# Designing an antibody Fv against an XRE family transcriptional regulator

Target, from Alphaproteobacteria: MDRFMTEIEMYAAAFGIQPTTVVQRAGAVSGKAWSNWLSGGSCSMRVADRIRKYMADNPPALKQDGEAA

Starting Fv, with heavy (HC) and light (LC) chains each numbered sequentially: VH: EVQLVQSGGGLVQPGRSLRLSCTASGFTFSDNDMSWVRQAPGKGLEWVGFIRTKSFDYTTEYAASVKGRFTISRDDSKSIAYLQMNSLKTEDTAVYYCTRDLFIQAYWGQGTLVTVSS VL: DVVMTQSPLSLPVTPGEPASISCRSSQSFLDSENSDNLDWYLQKPGQSPQLLIYLLSNRASGVPDRFSGSGSGTDFTLKISRVEAEDVGVYYCMQFVEGLEQTFGPGTKVDIK

Backbone model:
Amino acid sequence: MDRFMTEIEMYAAAFGIQPTTVVQRAGAVSGKAWSNWLSGGSCSMRVADRIRKYMADNPPALKQDGEAA
Amino acid sequence: EVQLVQSGGGLVQPGRSLRLSCTASGFTFSDNDMSWVRQAPGKGLEWVGFIRTKSFDYTTEYAASVKGRFTISRDDSKSIAYLQMNSLKTEDTAVYYCTRDLFIQAYWGQGTLVTVSS
Amino acid sequence: DVVMTQSPLSLPVTPGEPASISCRSSQSFLDSENSDNLDWYLQKPGQSPQLLIYLLSNRASGVPDRFSGSGSGTDFTLKISRVEAEDVGVYYCMQFVEGLEQTFGPGTKVDIK
Repeated sequence: MDRFMTEIEMYAAAFGIQPTTVVQRAGAVSGKAWSNWLSGGSCSMRVADRIRKYMADNPPALKQDGEAA
Repeated sequence: EVQLVQSGGGLVQPGRSLRLSCTASGFTFSDNDMSWVRQAPGKGLEWVGFIRTKSFDYTTEYAASVKGRFTISRDDSKSIAYLQMNSLKTEDTAVYYCTRDLFIQAYWGQGTLVTVSS
Repeated sequence: DVVMTQSPLSLPVTPGEPASISCRSSQSFLDSENSDNLDWYLQKPGQSPQLLIYLLSNRASGVPDRFSGSGSGTDFTLKISRVEAEDVGVYYCMQFVEGLEQTFGPGTKVDIK
């Protein structure tokens, strides 16, 4: 849980956005999910797998910008 | 290259049904949620609905204006998303777009015109 | 339900000059911390919509840096620092709302004077 939430924070920081937005869009879940997890709630394995796969498939623009340049 | 190629539009009478297809290539279709967005002639964009991947049990959501009449489905083995439109009304006349993904919605099909008229 | 508005609805521009388009959401989807949940699209005449800006201020691939997005809370702005003739079209803001429904603004038509 802590490692997973750190992964999301790092991904969000690379886009200059909030973790709540990453969780909502990449996980296809409520925008309140992030705050629920911070308060001790749990994330299902399906949602975690979806978010991790999405972040891996859509890395921050560094790679694509570099290739386009 | 990512491509979304649409087909299945046309002229239909009110009360009839029509099925639109969106054929995907250049990416792993089964890993991507799909959306439909429509645009009535001379009007703005209106979200129609989405379908999630198998890992989310193919769940769907619809705009209130089409719920109960439209059904979104997908065939992952053929890389096709479908929009089944039943009980069509004249106000459903629009260009219908399919889009890939619910995070960064950068890929749109070419659009398919549906005209509902007697 | 969330209603998006845009101002102006029609924007005549002179090439080389700046332009600004406002978008307002009727309610913050989450709270002020999630103000980055806004995308901008351009639909050029006869074309499908194209993504310009995602997540408030991130330019989509291939979008020139004369386009920038900003905002907070319920108020958002797309700026074009120096308008070019190819920028003609209708600009839409969009938010993903609860349950990943999409809500689009009514559009701002940008035309050359």

All structures and binding effects here are computed predictions, not experimental measurements.

## LC CDR1 and the CDR3 loops

Problem: LC F29, in CDR1, has no steady target contact. What follows from F to Y at position 29?

Solution: Predicted binding is reduced, and no reliable pose emerges. The contacts do not explain why an added hydroxyl matters.

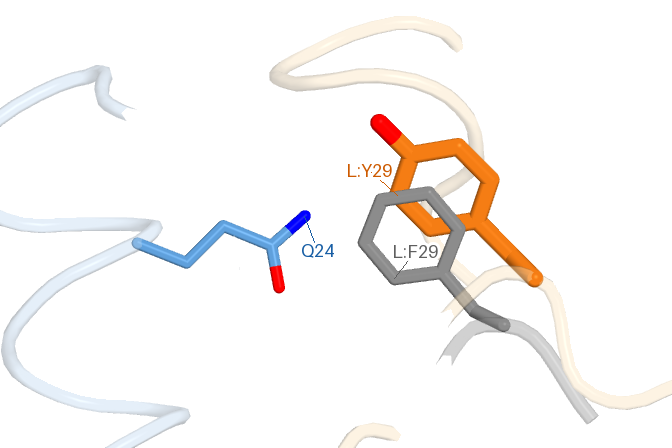
LC F to Y at position 29 near target Q24, with the old side chain gray, the new one orange and target residues blue. In every panel, a dashed line is a polar contact in that particular model; the text goes by what most predictions agree on, which may be fewer bonds.

Problem: LC D39 forms a salt bridge with target R25, against which LC F96 packs. What about D to E at position 39 with F to N at position 96?

Solution: The pair reduces predicted binding and leaves the pose uncertain. A longer acid, a missing ring or both may spoil the fit around the arginine.

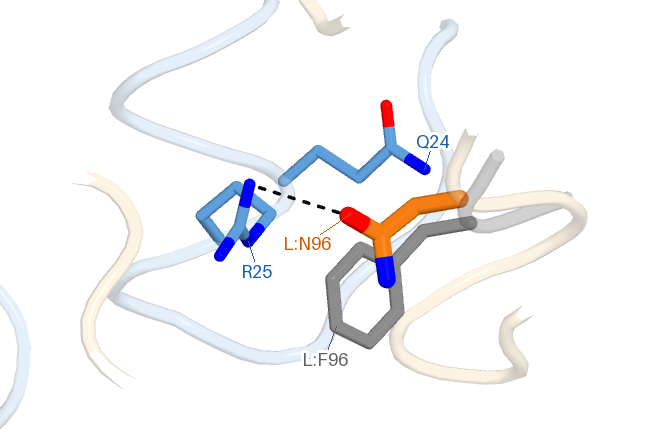
LC F to N at position 96, with target Q24 and R25.

Problem: In CDR3, HC L102 grazes target R25. HC F103 packs against target Y11, R25, A26 and Y54, its backbone hydrogen-bonding to R25. How do L to N at position 102 and F to Y at position 103 fare?

Solution: Predicted binding is reduced, with no dependable pose. The largely nonpolar patch may not accommodate a hydroxyl, though either substitution could be responsible.

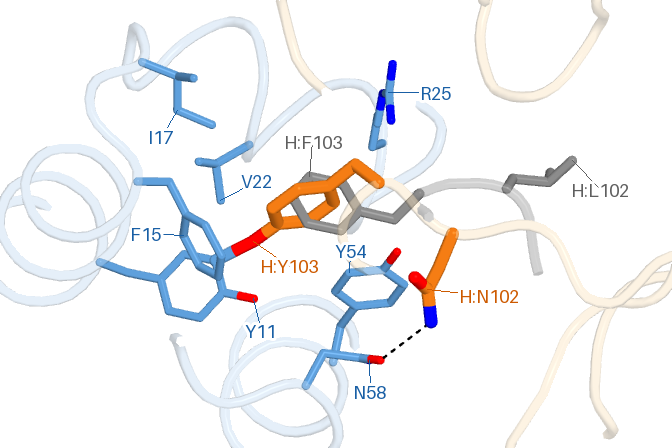
HC L to N at position 102 and F to Y at position 103, with target residues including Y11, R25 and Y54.

Problem: LC D39 pairs with target R25. What does D to W at position 39 do?

Solution: Predicted binding is greatly reduced, and placement is uncertain. Tryptophan cannot form the salt bridge and probably crowds the site.

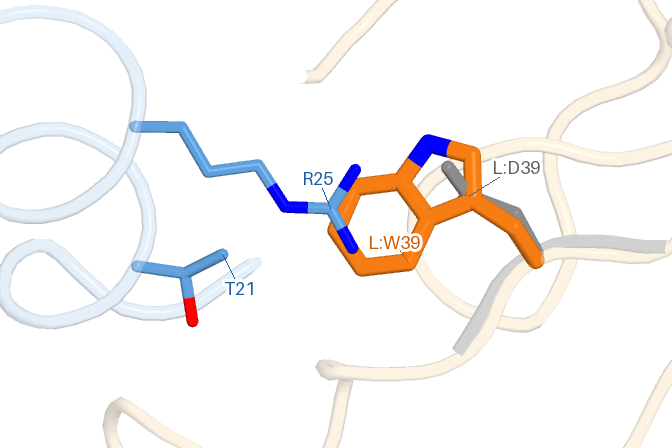
LC D to W at position 39, overlaid on the earlier pose, with target T21 and R25.

Problem: HC D101 hydrogen-bonds to target Y54, and LC F96 rests against target R25. What comes of HC D to E at position 101 with LC F to D at position 96?

Solution: Predicted binding is reduced, without a trustworthy pose, so the starting design remains the incumbent. An acid may not replace a ring's packing against arginine, but the HC substitution could also contribute.

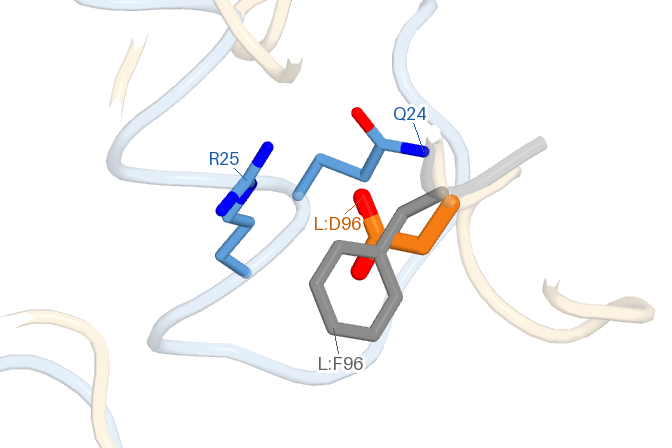
LC F to D at position 96, overlaid on the earlier pose, with target Q24 and R25.

## HC CDR2 and LC CDR1

Problem: HC R52 packs against target A28 and hydrogen-bonds to its backbone. What follows from R to F at position 52?

Solution: Predicted binding is improved, making this the incumbent. The ring lies against target A28 and R50, while HC F103 loses target A26. Removing a positive charge near target R50 plausibly outweighs the lost hydrogen bond.

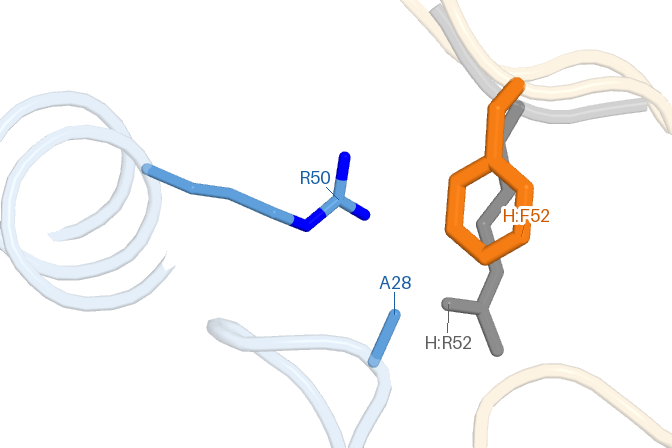
HC R to F at position 52, with target A28 and R50.

Problem: LC N34 touches target T20 and hydrogen-bonds to T21. What about N to S at position 34?

Solution: Predicted binding is essentially unchanged, and the incumbent stays. Serine only brushes target Q18, suggesting that asparagine's contacts contribute little at this stage.

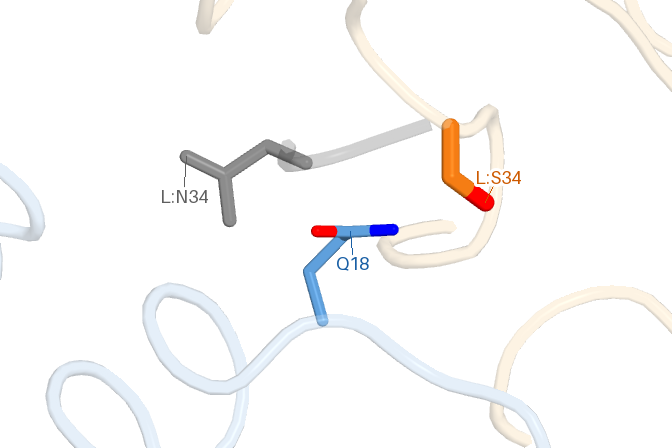
LC N to S at position 34, with the old binder overlaid on the new pose, near target Q18.

Problem: HC F52 lies against target A28 and R50. How does F to M at position 52 compare?

Solution: With predicted binding about unchanged, phenylalanine stays. Methionine makes only faint contact with those residues, so shedding arginine's charge probably matters more than gaining a ring.

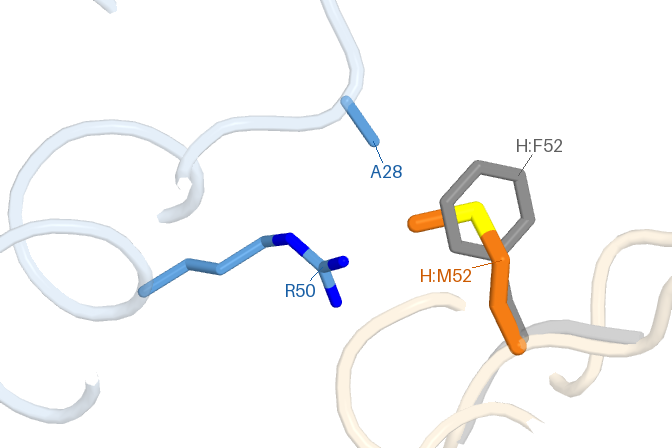
HC F to M at position 52, with target A28 and R50.

Problem: LC L30 now lacks steady contact. LC D36 packs against target I17, Q18 and T21, hydrogen-bonding to T21 and the Q18 backbone. What do L to P at position 30 and D to T at position 36 bring?

Solution: This step improves predicted binding and becomes the incumbent. Proline stays off the target, while threonine keeps aspartate's hydrogen bonds. The backbones of LC S32, N34 and T36 now bond to target Q18, and LC N34 also bonds to the target T21 backbone, although HC F56 loses target V47. Either substitution may help by settling the loop's shape.

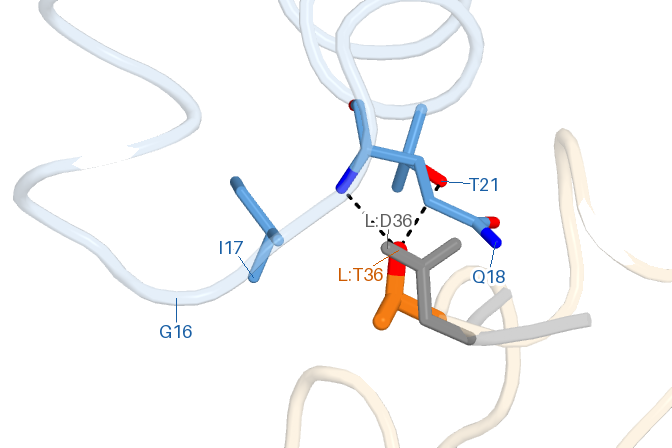
LC D to T at position 36, with target G16, I17, Q18 and T21.

## Loops facing target R25, R46 and Q18

Problem: LC D39 pairs with target R25, and LC L100, in CDR3, packs against target A28. What about D to E at position 39 with L to P at position 100?

Solution: Predicted binding is sharply reduced, with no convincing pose. Glutamate may misplace the charge, or proline may distort CDR3; their effects cannot be separated.

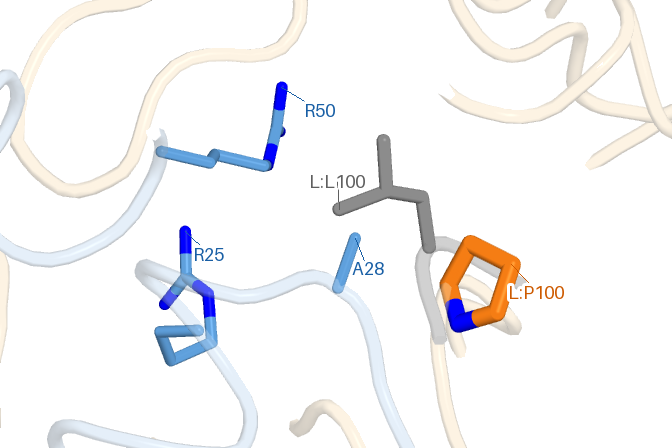
LC L to P at position 100, with target R25, A28 and R50.

Problem: HC F56 packs against target R46 and R50. What does F to L at position 56 do?

Solution: It reduces predicted binding. Leucine retains only target R50, which gains a hydrogen bond from HC S55 but loses packing from HC F52. A broad ring likely covers these arginines better.

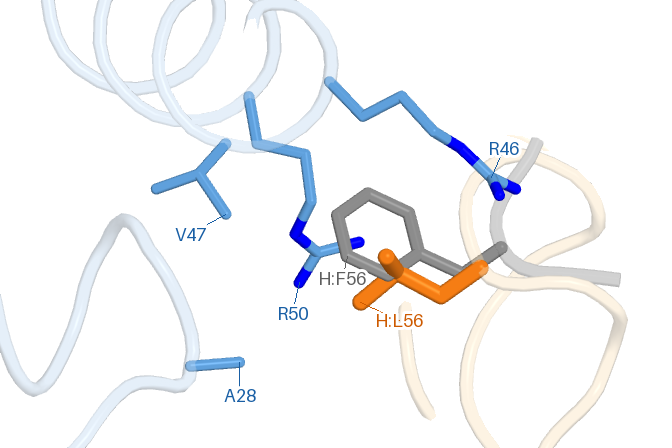
HC F to L at position 56, with target A28, R46, V47 and R50.

Problem: HC D57 forms a salt bridge with target R46. LC T36 contacts target I17 and hydrogen-bonds to Q18 and T21. How do HC D to E at position 57 and LC T to K at position 36 fare?

Solution: Predicted binding is greatly reduced. Glutamate keeps the bridge. Lysine touches target I17 and bonds to the G16 backbone, but hydrogen bonds from its loop to target Q18 and T21 disappear, making it the likelier cause.

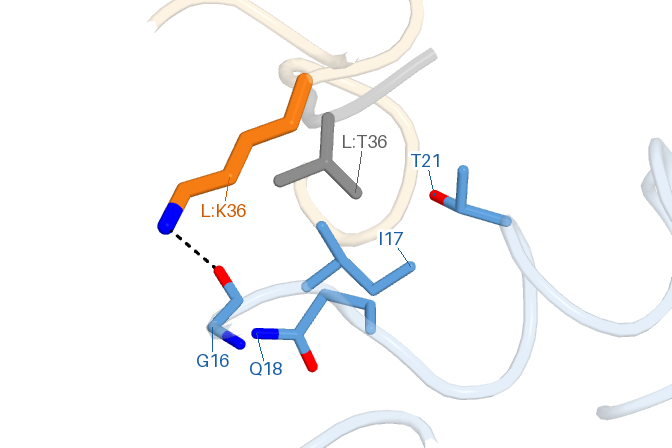
LC T to K at position 36, with target G16, I17, Q18 and T21.

Problem: LC F29 now rests against target G31. What follows from F to T at position 29?

Solution: Predicted binding is roughly unchanged, so the incumbent stands. Threonine makes no steady contact, LC S35 loses a hydrogen bond to target Q18, and HC F56 regains target V47. The ring's contact seems dispensable.

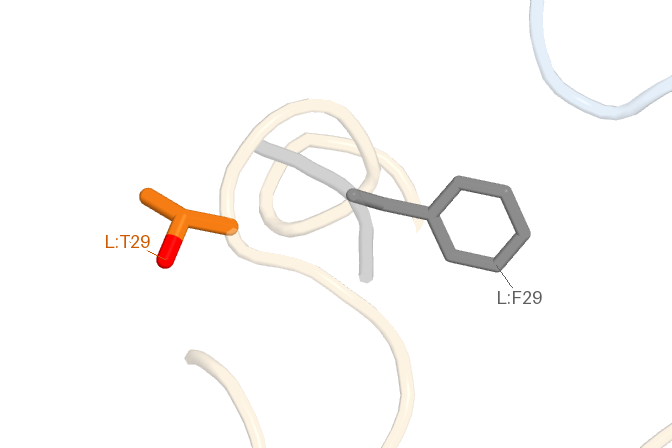
LC F to T at position 29, with the old binder overlaid on the new pose and no target residue close enough to draw.

## HC CDR3 and the LC loops

Problem: HC L102 skims target Y54, and HC Q105 has no steady contact. What about L to T at position 102 with Q to N at position 105?

Solution: Predicted binding is improved, and both substitutions join the incumbent. Their contacts stay the same and do not explain the gain. Elsewhere, the HC S55 backbone bonds to target R46, while LC S32 releases target Q18.

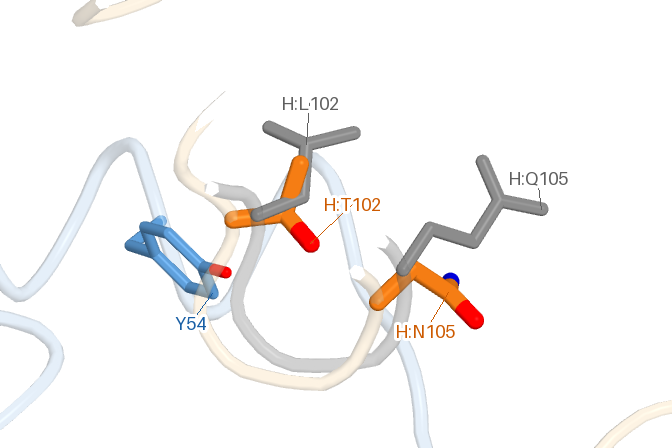
HC L to T at position 102 and Q to N at position 105, with target Y54.

Problem: LC S32 grazes target T20 and S35, while LC T36 touches target I17 and hydrogen-bonds to Q18 and T21. What do S to K at position 32 and T to L at position 36 bring?

Solution: Together they greatly reduce predicted binding. Lysine finds no steady partner, leucine retains only target I17, and the backbones of LC N34 and S35 release target Q18. Losing threonine's hydroxyl may unravel the network, though lysine could share responsibility.

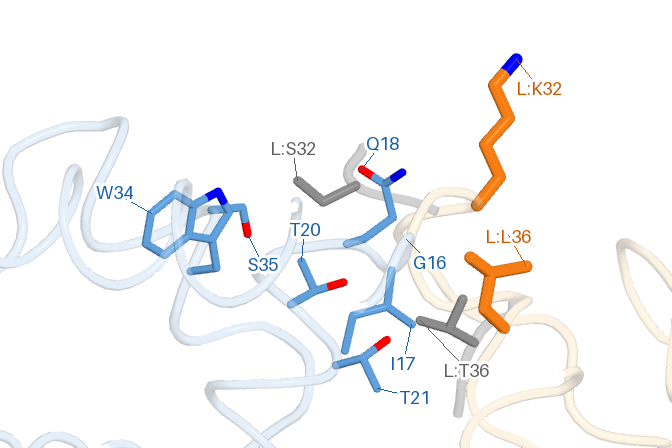
LC S to K at position 32 and T to L at position 36, with target residues including I17, Q18 and T21.

Problem: LC N34 now touches target T20 and hydrogen-bonds to Q18, T21 and Q24. LC E98 brushes target Q24 and S30. How do N to S at position 34 and E to N at position 98 fare?

Solution: Predicted binding is much reduced. Neither new residue holds a steady contact, and LC S35 and T36 lose hydrogen bonds to target Q18. Serine was tolerated earlier, so either asparagine matters more in this loop arrangement or the substitution at position 98 is costly.

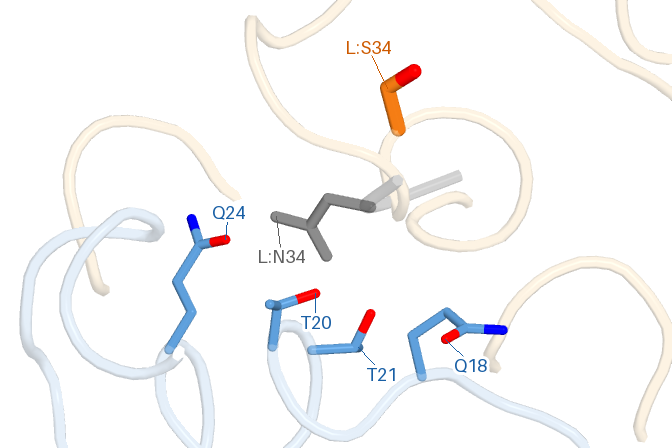
LC N to S at position 34, with target Q18, T20, T21 and Q24.

## What this target wants

The best design carries HC F52, T102 and N105 with LC P30 and T36. Its predicted binding is greatly improved over the start, and its modelled interface is moderately confident.

Its sequence: VH: EVQLVQSGGGLVQPGRSLRLSCTASGFTFSDNDMSWVRQAPGKGLEWVGFIFTKSFDYTTEYAASVKGRFTISRDDSKSIAYLQMNSLKTEDTAVYYCTRDTFINAYWGQGTLVTVSS VL: DVVMTQSPLSLPVTPGEPASISCRSSQSFPDSENSTNLDWYLQKPGQSPQLLIYLLSNRASGVPDRFSGSGSGTDFTLKISRVEAEDVGVYYCMQFVEGLEQTFGPGTKVDIK

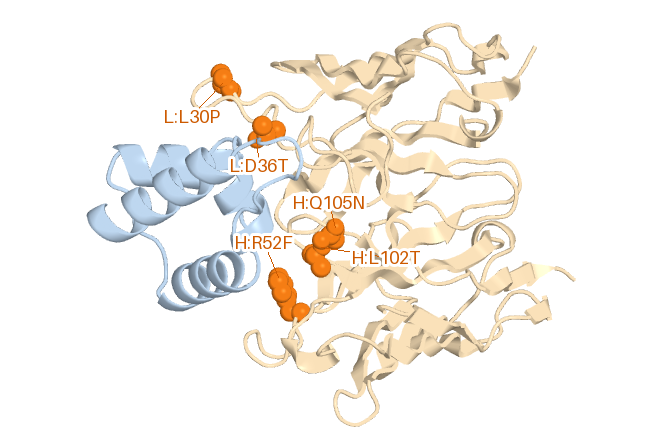
The whole complex, with the target pale blue, the binder pale orange and side chains differing from the start as orange spheres.

The predictions favor pairing the target's arginines with acids and flanking rings: LC D39 and F96 at target R25, and HC D33, F56 and D57 around target R46 and R50. HC position 52 prefers an uncharged, hydrophobic side chain such as F or M. HC F103 covers the patch around target Y11, F15, I17 and Y54. Along target Q18, T21 and Q24, the predictions favor compact polar residues at LC positions 34 to 37, with T36 introduced alongside P30.

They argue against tryptophan at LC position 39, tyrosine at LC position 29 and leucine at HC position 56. Paired substitutions also suggest avoiding glutamate at LC position 39, small polar residues at LC position 96 and long side chains at LC position 36.